Client: The target is a metal-sensitive transcriptional regulator from Actinomycetes, possibly just one domain of it.

Target sequence: MPEKKRYLARLKRIEGQVRGVHRMVDEDEYCIDVLTQITAVQSALKGVALALLDDHMQHCVLHAAQQGGDEAVEKLDEVSAAVARLVK

Starting antibody Fv, numbered sequentially along each chain: VH: QVQLQESGPGLVKPSETLSLTCTVSGGSSSIYVYEWGWIRQPPGKGLEWIGSILFDGTTYYNPSLKSRVTISVDTSKNQFSLKMNSMTAADTAVYYCARLGNLISAVTPEGAYYAFDYWGQGTLVTVSS VL: QSALTQPPSVSGAPGQRVAISCTGSSANFGPGLGIHWYQQLPRTAPKLLIYGNSNRPSGVPDRFSGSQSGTSASLVITGLQPEDEADYFCQSEDDDDLAEVFGTGTKVTVL

Predicted structure:
Amino acid sequence: MPEKKRYLARLKRIEGQVRGVHRMVDEDEYCIDVLTQITAVQSALKGVALALLDDHMQHCVLHAAQQGGDEAVEKLDEVSAAVARLVK
Amino acid sequence: QVQLQESGPGLVKPSETLSLTCTVSGGSSSIYVYEWGWIRQPPGKGLEWIGSILFDGTTYYNPSLKSRVTISVDTSKNQFSLKMNSMTAADTAVYYCARLGNLISAVTPEGAYYAFDYWGQGTLVTVSS
Amino acid sequence: QSALTQPPSVSGAPGQRVAISCTGSSANFGPGLGIHWYQQLPRTAPKLLIYGNSNRPSGVPDRFSGSQSGTSASLVITGLQPEDEADYFCQSEDDDDLAEVFGTGTKVTVL
């Protein structure tokens, strides 16, 4: 996993932000401020998800598509399903 | 709205420890969510990141400074602090505290970026005998 | 980790276009990373000017723009004004060290 260190670092920051939001709710912070921070967490998670998908496409799906046949179709179907889940 | 203010001595003797505190005011939720950093700038030179801290005590340090730097946070006072051991003349600089904000992109709505969006005014620390 | 490399200075006449480069390694330019730019007016703290390669915070004029390609980023100032005379720093993460890295800085002189 050549990019593993980067993903873990970004996830660590997101983890910290979620703990911060938990603290905000526990201390009865203003609801709109809490929602703003939840939105920032969602955007950060989407960024990680898209980076992971990009890496998957560069390594696994491209090689399978160059091979052709049933394996290529199966891998492309997996990517399509994953994209559908992300955009919903 | 968010304001950061550095405080501490302006003069430190060689080999002694620098101790600075940054007080965060405005935006009552800011200390819990954001990462907080220390950056320095020698006179006439560029910016150097020293380190950062999350409110849970997780720290990140510039590898070149890590052996002599400690950053801490006191959430009850909305403060975070810098200690730097073994000061030398080369450590003479303006020291800034800053917030590392999680900034949402209007251009790429699926992404967010971490950048220093609020800075203190800076405090000059001179290392001299 | 080494600082991001910037030219030491650039200059232009009022109304002209100037560009400042910021060059690093793949550790500074991976997916999900962004290049940020700071303006430092004389005797003041740095101010965030551009984040995530091309986003302008509220209050930053649209004559400032940023872009990124490969292991290089660029800040462009169009319609150069006397008040743009300042030091400009790029900044990014270094994924290998989990560190924040600033560029070497560029002095913009308005002729």

Consultant: Every structure and binding effect I describe is computed, and none is measured.

Client: Does the variant with VH Y60I and VH P109H retain less affinity than the starting design?

Consultant: No, it is predicted to retain about the same. VH Y60, in CDR-H2, only grazes target K12 and R13, and isoleucine makes no lasting contact. At CDR-H3 position 109, histidine brushes target S43 as proline does. Neither original residue appears to contribute much, and the starting design remains the current lead.

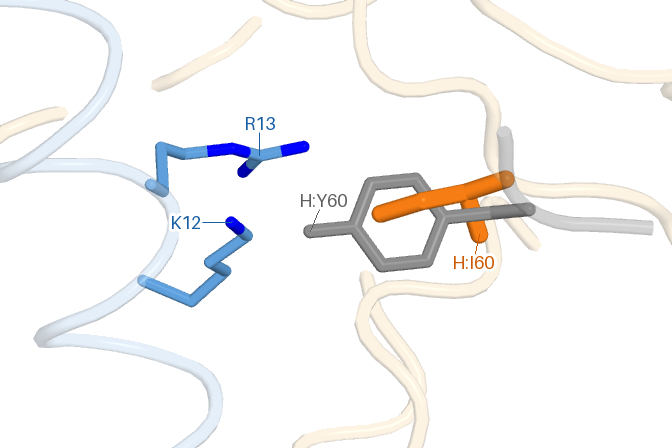
VH Y60I beside target K12 and R13, with the old side chain gray, the new one orange and target residues blue. Dashes in these pictures mark polar contacts in a single prediction; some don't hold up in repeat predictions, and the text doesn't count them.

Client: I only have budget for improvements. Do VH E110F and VL P31D qualify?

Consultant: They don't; predicted binding is flat. In CDR-H3, phenylalanine skims target G47 and L50, no closer an engagement than the glutamate's. In CDR-L1, aspartate trades proline's packing on target A51 for a backbone hydrogen bond to R6. It also brings negative charge near target D54, which may offset any gain.

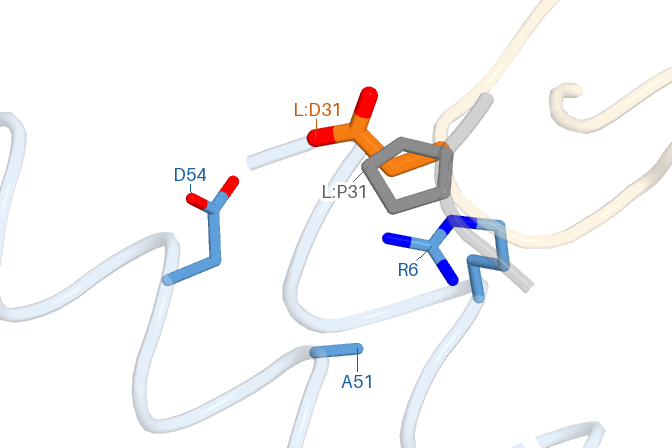
VL P31D with target R6, A51 and D54.

Client: I need something at least as good as the current lead. Does VH I104R with VL G32H clear that bar?

Consultant: Yes, it roughly matches it in the predictions, though neither mutation is kept. The CDR-L1 histidine reaches target A51, whereas glycine just grazes R10. But the CDR-H3 arginine gives up isoleucine's packing on target T39 and A40, and VH N102 loses hold of target Q17. Gains and losses may cancel.

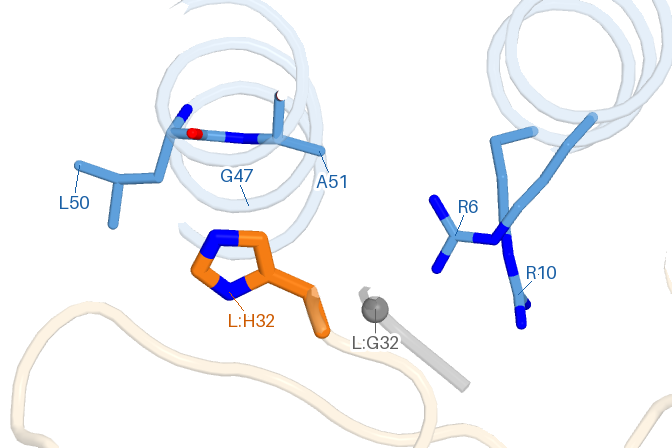
VL G32H with target R6, R10, G47, L50 and A51.

Client: Would VH P109Q and VH A112Q make the binder better?

Consultant: Probably not; it looks unchanged. Both lie in CDR-H3. VH Q109 loses proline's faint touch on target S43, while VH Q112 rests against target S43 and A44 just as alanine does. A longer side chain fits there, but its amide finds no hydrogen-bond partner.

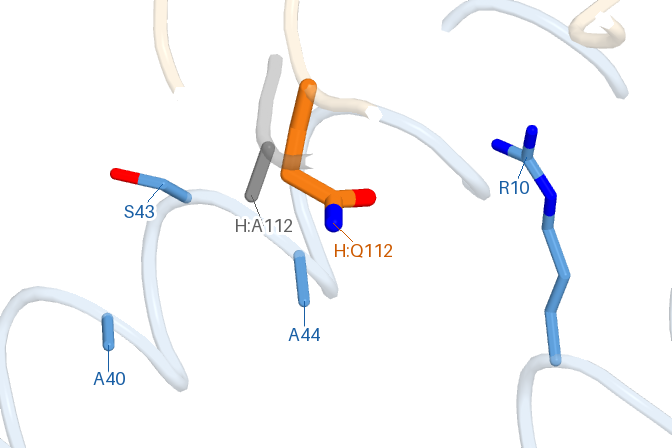
VH A112Q with target R10, A40, S43 and A44.

Client: Do VH E110N and VH G111Y cost any affinity?

Consultant: No, predicted affinity holds about level. These CDR-H3 neighbours start with only glancing contacts around target S43. Asparagine now leans on target K46 and tyrosine on G47, but the added contact along this helix brings no clear benefit, so both are set aside.

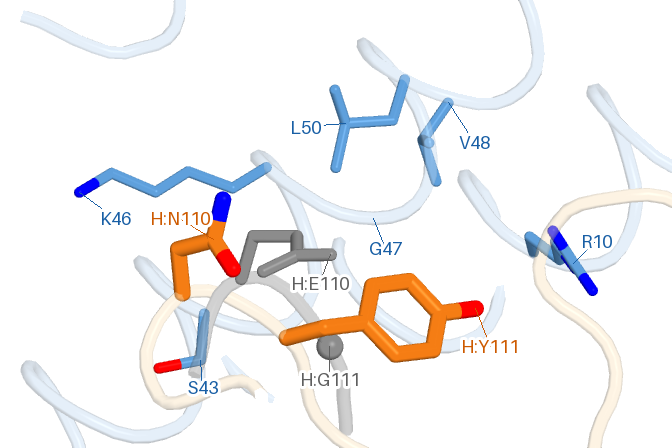
VH E110N and VH G111Y with target R10, S43, K46, G47, V48 and L50.

Client: Are VH I104M and VL D96T worth paying for as an improvement?

Consultant: No, computed binding is flat. Methionine sits against target T39 and S43 instead of isoleucine's T39 and A40, plausibly an even exchange between hydrophobic side chains. CDR-L3 position 96 stays clear of the target with either residue.

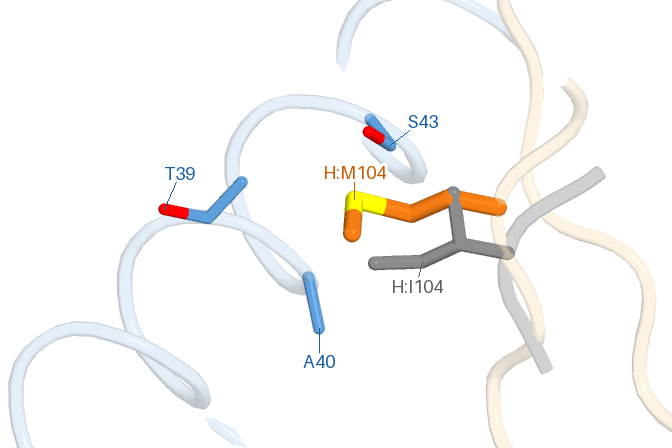
VH I104M with target T39, A40 and S43.

Client: Does VL G32F at least equal the current lead?

Consultant: Yes, and it is predicted to surpass it. Glycine has no side chain and hardly reaches target R10. Phenylalanine nestles among target R6, Y7 and R10 on one helix and G47, V48 and A51 on another, while neighbouring VL L33 settles against R6. The ring probably fills a site lined by nonpolar groups and arginine stems. This becomes the current lead.

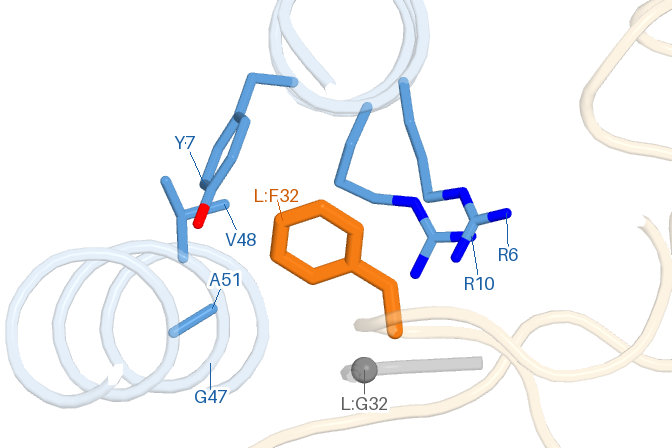
VL G32F with target R6, Y7, R10, G47, V48 and A51.

Client: Would adding VH V33Q and VL L33W help?

Consultant: Probably not; the prediction is worse, so both are dropped. VH V33, in CDR-H1, lies against target G20, V21, M24 and Q37. Glutamine loses V21 and puts a polar group on a largely nonpolar patch. The CDR-L1 tryptophan touches target R6, as leucine does. Elsewhere, VH D56 loses its salt bridge to target R19 and VH I104 leaves T39. The added bulk may shift the fit, but either mutation could be responsible.

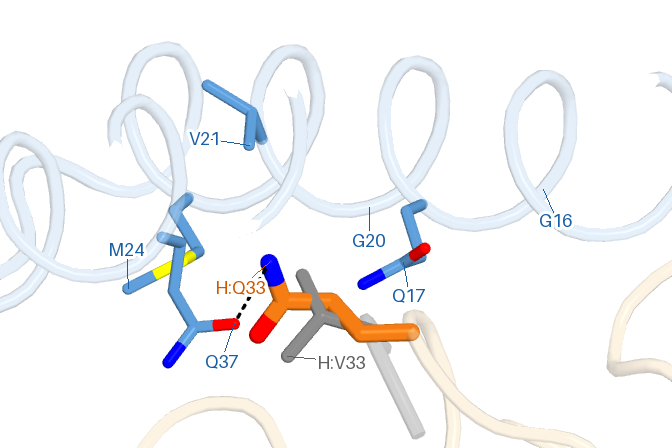
VH V33Q with target G16, Q17, G20, V21, M24 and Q37.

Client: Does VH S28R leave less affinity than the current lead has?

Consultant: No, it is predicted to hold more, and it becomes the current lead. The CDR-H1 serine grazes target E29 and D33, yet arginine makes no stable contact in this model. VL P31 gains packing on target A51. Positive charge near an acidic patch could help, but the contacts don't establish why binding is expected to improve.

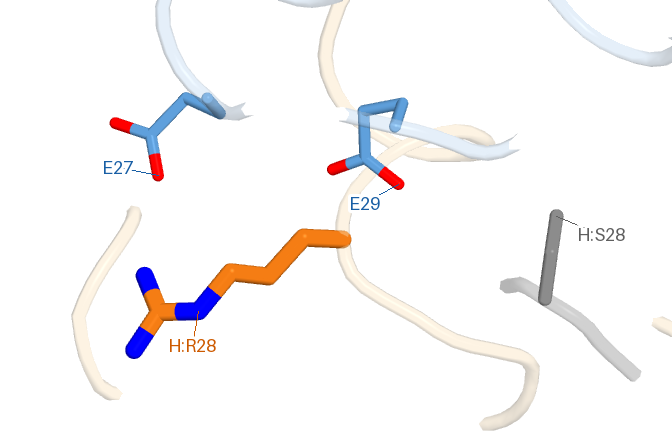
VH S28R with target E27 and E29, the old binder laid onto the new pose.

Client: Does VH V33A with VL F32G earn a place in my budget?

Consultant: It doesn't; predicted binding is about flat. Alanine keeps target M24 and Q37 but loses G20 and V21. Returning VL 32 to glycine removes the ring's packing and a backbone hydrogen bond to target R10. Given phenylalanine's earlier benefit, alanine might be compensating, but the contacts don't show how. The current lead keeps VH V33 and VL F32.

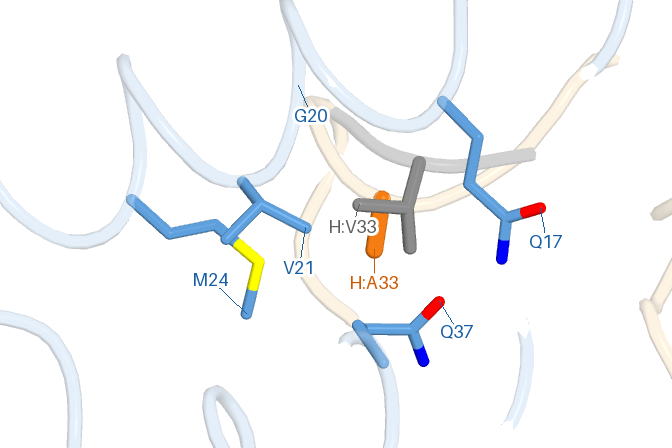
VH V33A with target Q17, G20, V21, M24 and Q37.

Client: And does VH V33A with VL E93G measure up to the current lead?

Consultant: Yes, and the predictions put it ahead. Alanine again keeps only target M24 and Q37. In CDR-L3, glycine gives up glutamate's salt bridges to target R10 and R13, while the backbone of VH A112 gains a hydrogen bond to R10. Removing the glutamate may free that arginine for a new partner, though neither mutation is tested alone. Both enter the current lead.

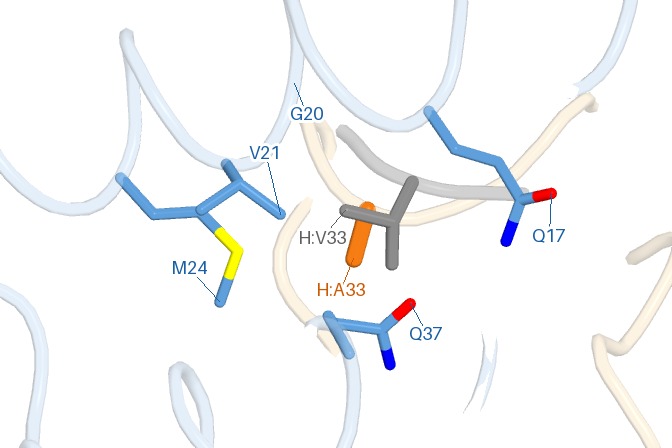
VH V33A with target Q17, G20, V21, M24 and Q37.

Client: Would VL A27L improve things?

Consultant: Probably not; modelled binding looks unchanged. This CDR-L1 position only brushes target R6 with either side chain, so the extra hydrophobic bulk seems to have nothing to fill.

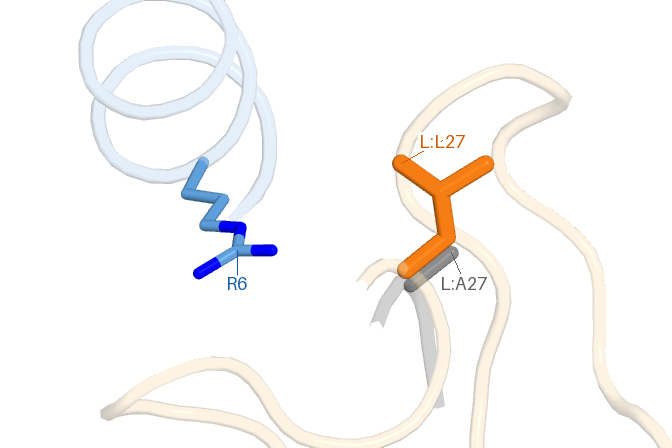
VL A27L with target R6.

Client: Do VH Y34V and VL E100T weaken binding?

Consultant: No, it is expected to stay about the same. In CDR-H1, valine cannot make tyrosine's hydrogen bond to target Q37. In CDR-L3, threonine loses glutamate's salt bridge to target R13. Meanwhile VH N102 gains a hydrogen bond to the backbone of target A40, and VH Y114 packs against R10, which may compensate. The current lead stands.

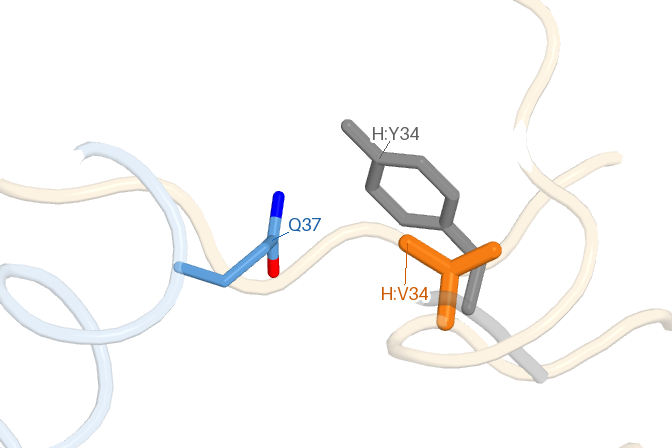
VH Y34V with target Q37.

Client: Does VH Y34T alone qualify as an upgrade?

Consultant: It doesn't; predicted binding is flat. Threonine has a hydroxyl but appears too short to reach target Q37. With no other change to mask the loss, this suggests the tyrosine's hydrogen bond is dispensable.

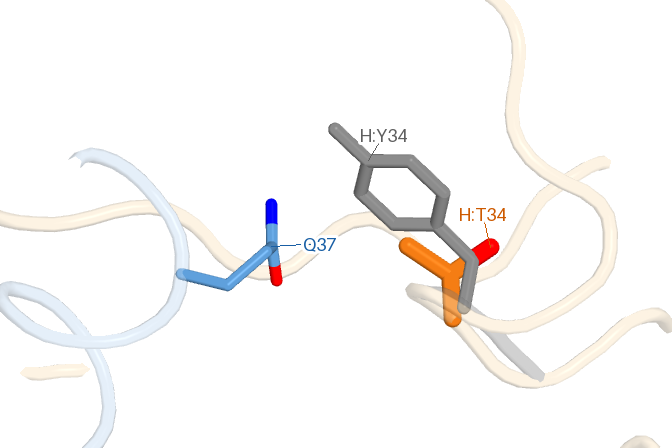
VH Y34T with target Q37.

Client: Is VH Y114F at least as good as the current lead?

Consultant: Yes, it is predicted to match it. This CDR-H3 tyrosine lies against target R13 and hydrogen-bonds to Q17. Phenylalanine loses the bond but packs against both residues, so the hydroxyl seems optional. With nothing gained, tyrosine stays.

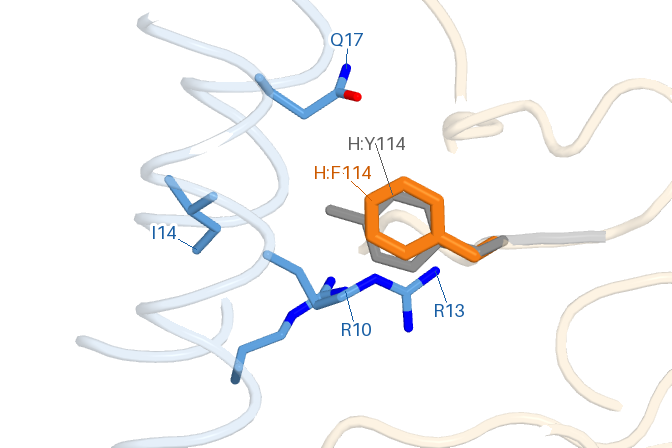
VH Y114F with target R10, R13, I14 and Q17.

Client: Would VH N102E and VL G30A make a better binder?

Consultant: Probably not; it looks unchanged. The CDR-H3 glutamate keeps asparagine's packing on target Q17 and A40 and adds hydrogen bonds to Q17 and Q37. The CDR-L1 alanine firms up glycine's light touch on target R6. However, VH Y32 and VH A33 both lose target M24. That loss, or the cost of drawing a charge out of water, may cancel the gains.

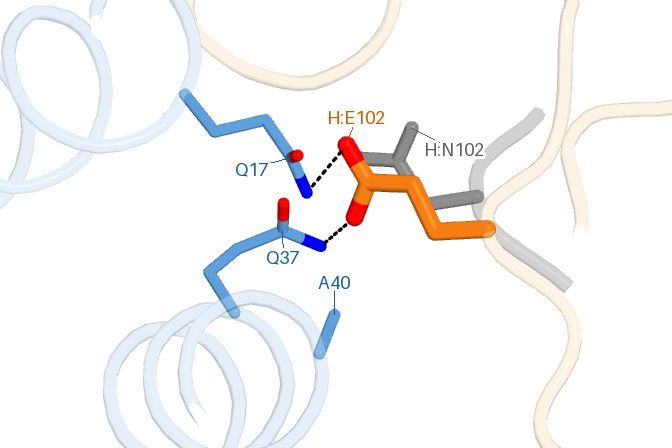
VH N102E with target Q17, Q37 and A40.

Client: Does the variant with VH E110G and VH A112L retain less affinity than the current lead?

Consultant: No, it is predicted to hold more, and both mutations are kept. Glycine surrenders glutamate's packing on target K46 and L50 and its backbone hydrogen bond with G47. Leucine preserves the backbone bond to target R10 and extends alanine's packing from A44 to A40 as well. Between them, the VH G111 backbone gains a hydrogen bond to target S43. A more flexible loop may let leucine settle on these alanines, but the credit belongs to the pair.

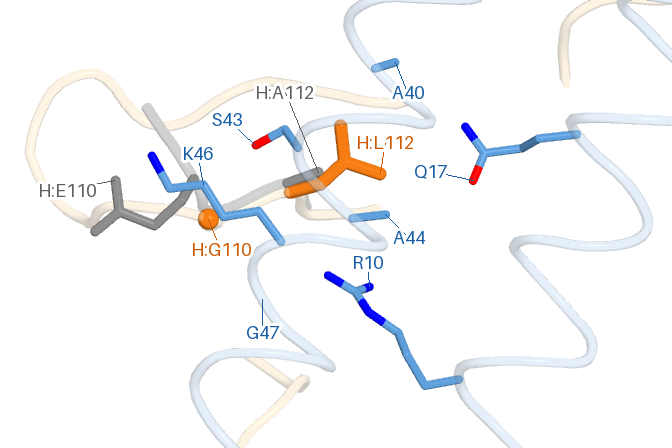
VH A112L and VH E110G with target R10, Q17, A40, S43, A44, K46 and G47.

Client: Which design comes out best overall?

Consultant: That one, which is predicted to bind far better than the start, with a confidently modelled interface. It carries VH S28R, V33A, E110G and A112L, plus VL G32F and E93G.

Final sequences: VH: QVQLQESGPGLVKPSETLSLTCTVSGGRSSIYAYEWGWIRQPPGKGLEWIGSILFDGTTYYNPSLKSRVTISVDTSKNQFSLKMNSMTAADTAVYYCARLGNLISAVTPGGLYYAFDYWGQGTLVTVSS VL: QSALTQPPSVSGAPGQRVAISCTGSSANFGPFLGIHWYQQLPRTAPKLLIYGNSNRPSGVPDRFSGSQSGTSASLVITGLQPEDEADYFCQSGDDDDLAEVFGTGTKVTVL

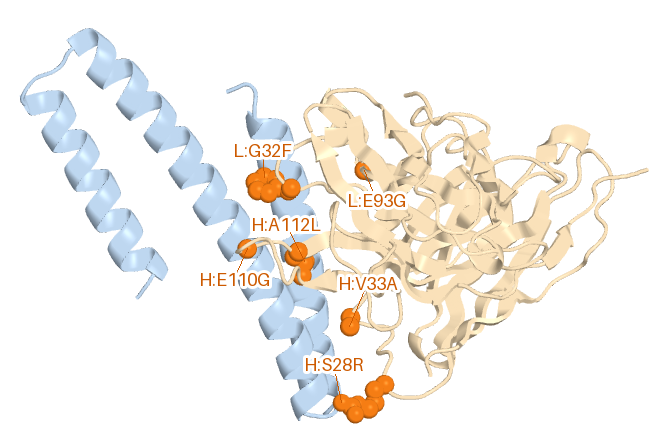
The whole final complex, with the target pale blue, the binder pale orange and side chains that differ from the start as orange spheres.

Client: So what does this target want from a binder?

Consultant: The predictions favor nonpolar packing on its helices, with charges matched around it. Phenylalanine at VL 32 fills the site formed by target R6, Y7, R10, V48 and A51, although its removal alongside VH V33A is tolerated. Hydrophobic VH I104 and L112 cover target T39, A40 and A44, with leucine favored in company with glycine at VH 110. Aromatic VH Y32, F55 and Y114 lie across the helix running from target R13 to E27. A small residue at VH 33 suits target M24, at least when paired with glycine at VL 93.

In the final model, acidic VH E35 and VL E100 meet target R13, VH D56 meets R19, and VL D96 meets K5. Arginine is favored at VH 28, where it now forms a salt bridge with target D33.

Polar contacts are not all needed, since the hydrogen bonds from VH Y34 and Y114 can each go with little predicted effect, and the best design does without the VL E93 salt bridges. The predictions give no reason to add bulk at marginal positions such as VL 27, or negative charge near target D54. They argue against combining glutamine at VH 33 with tryptophan at VL 33.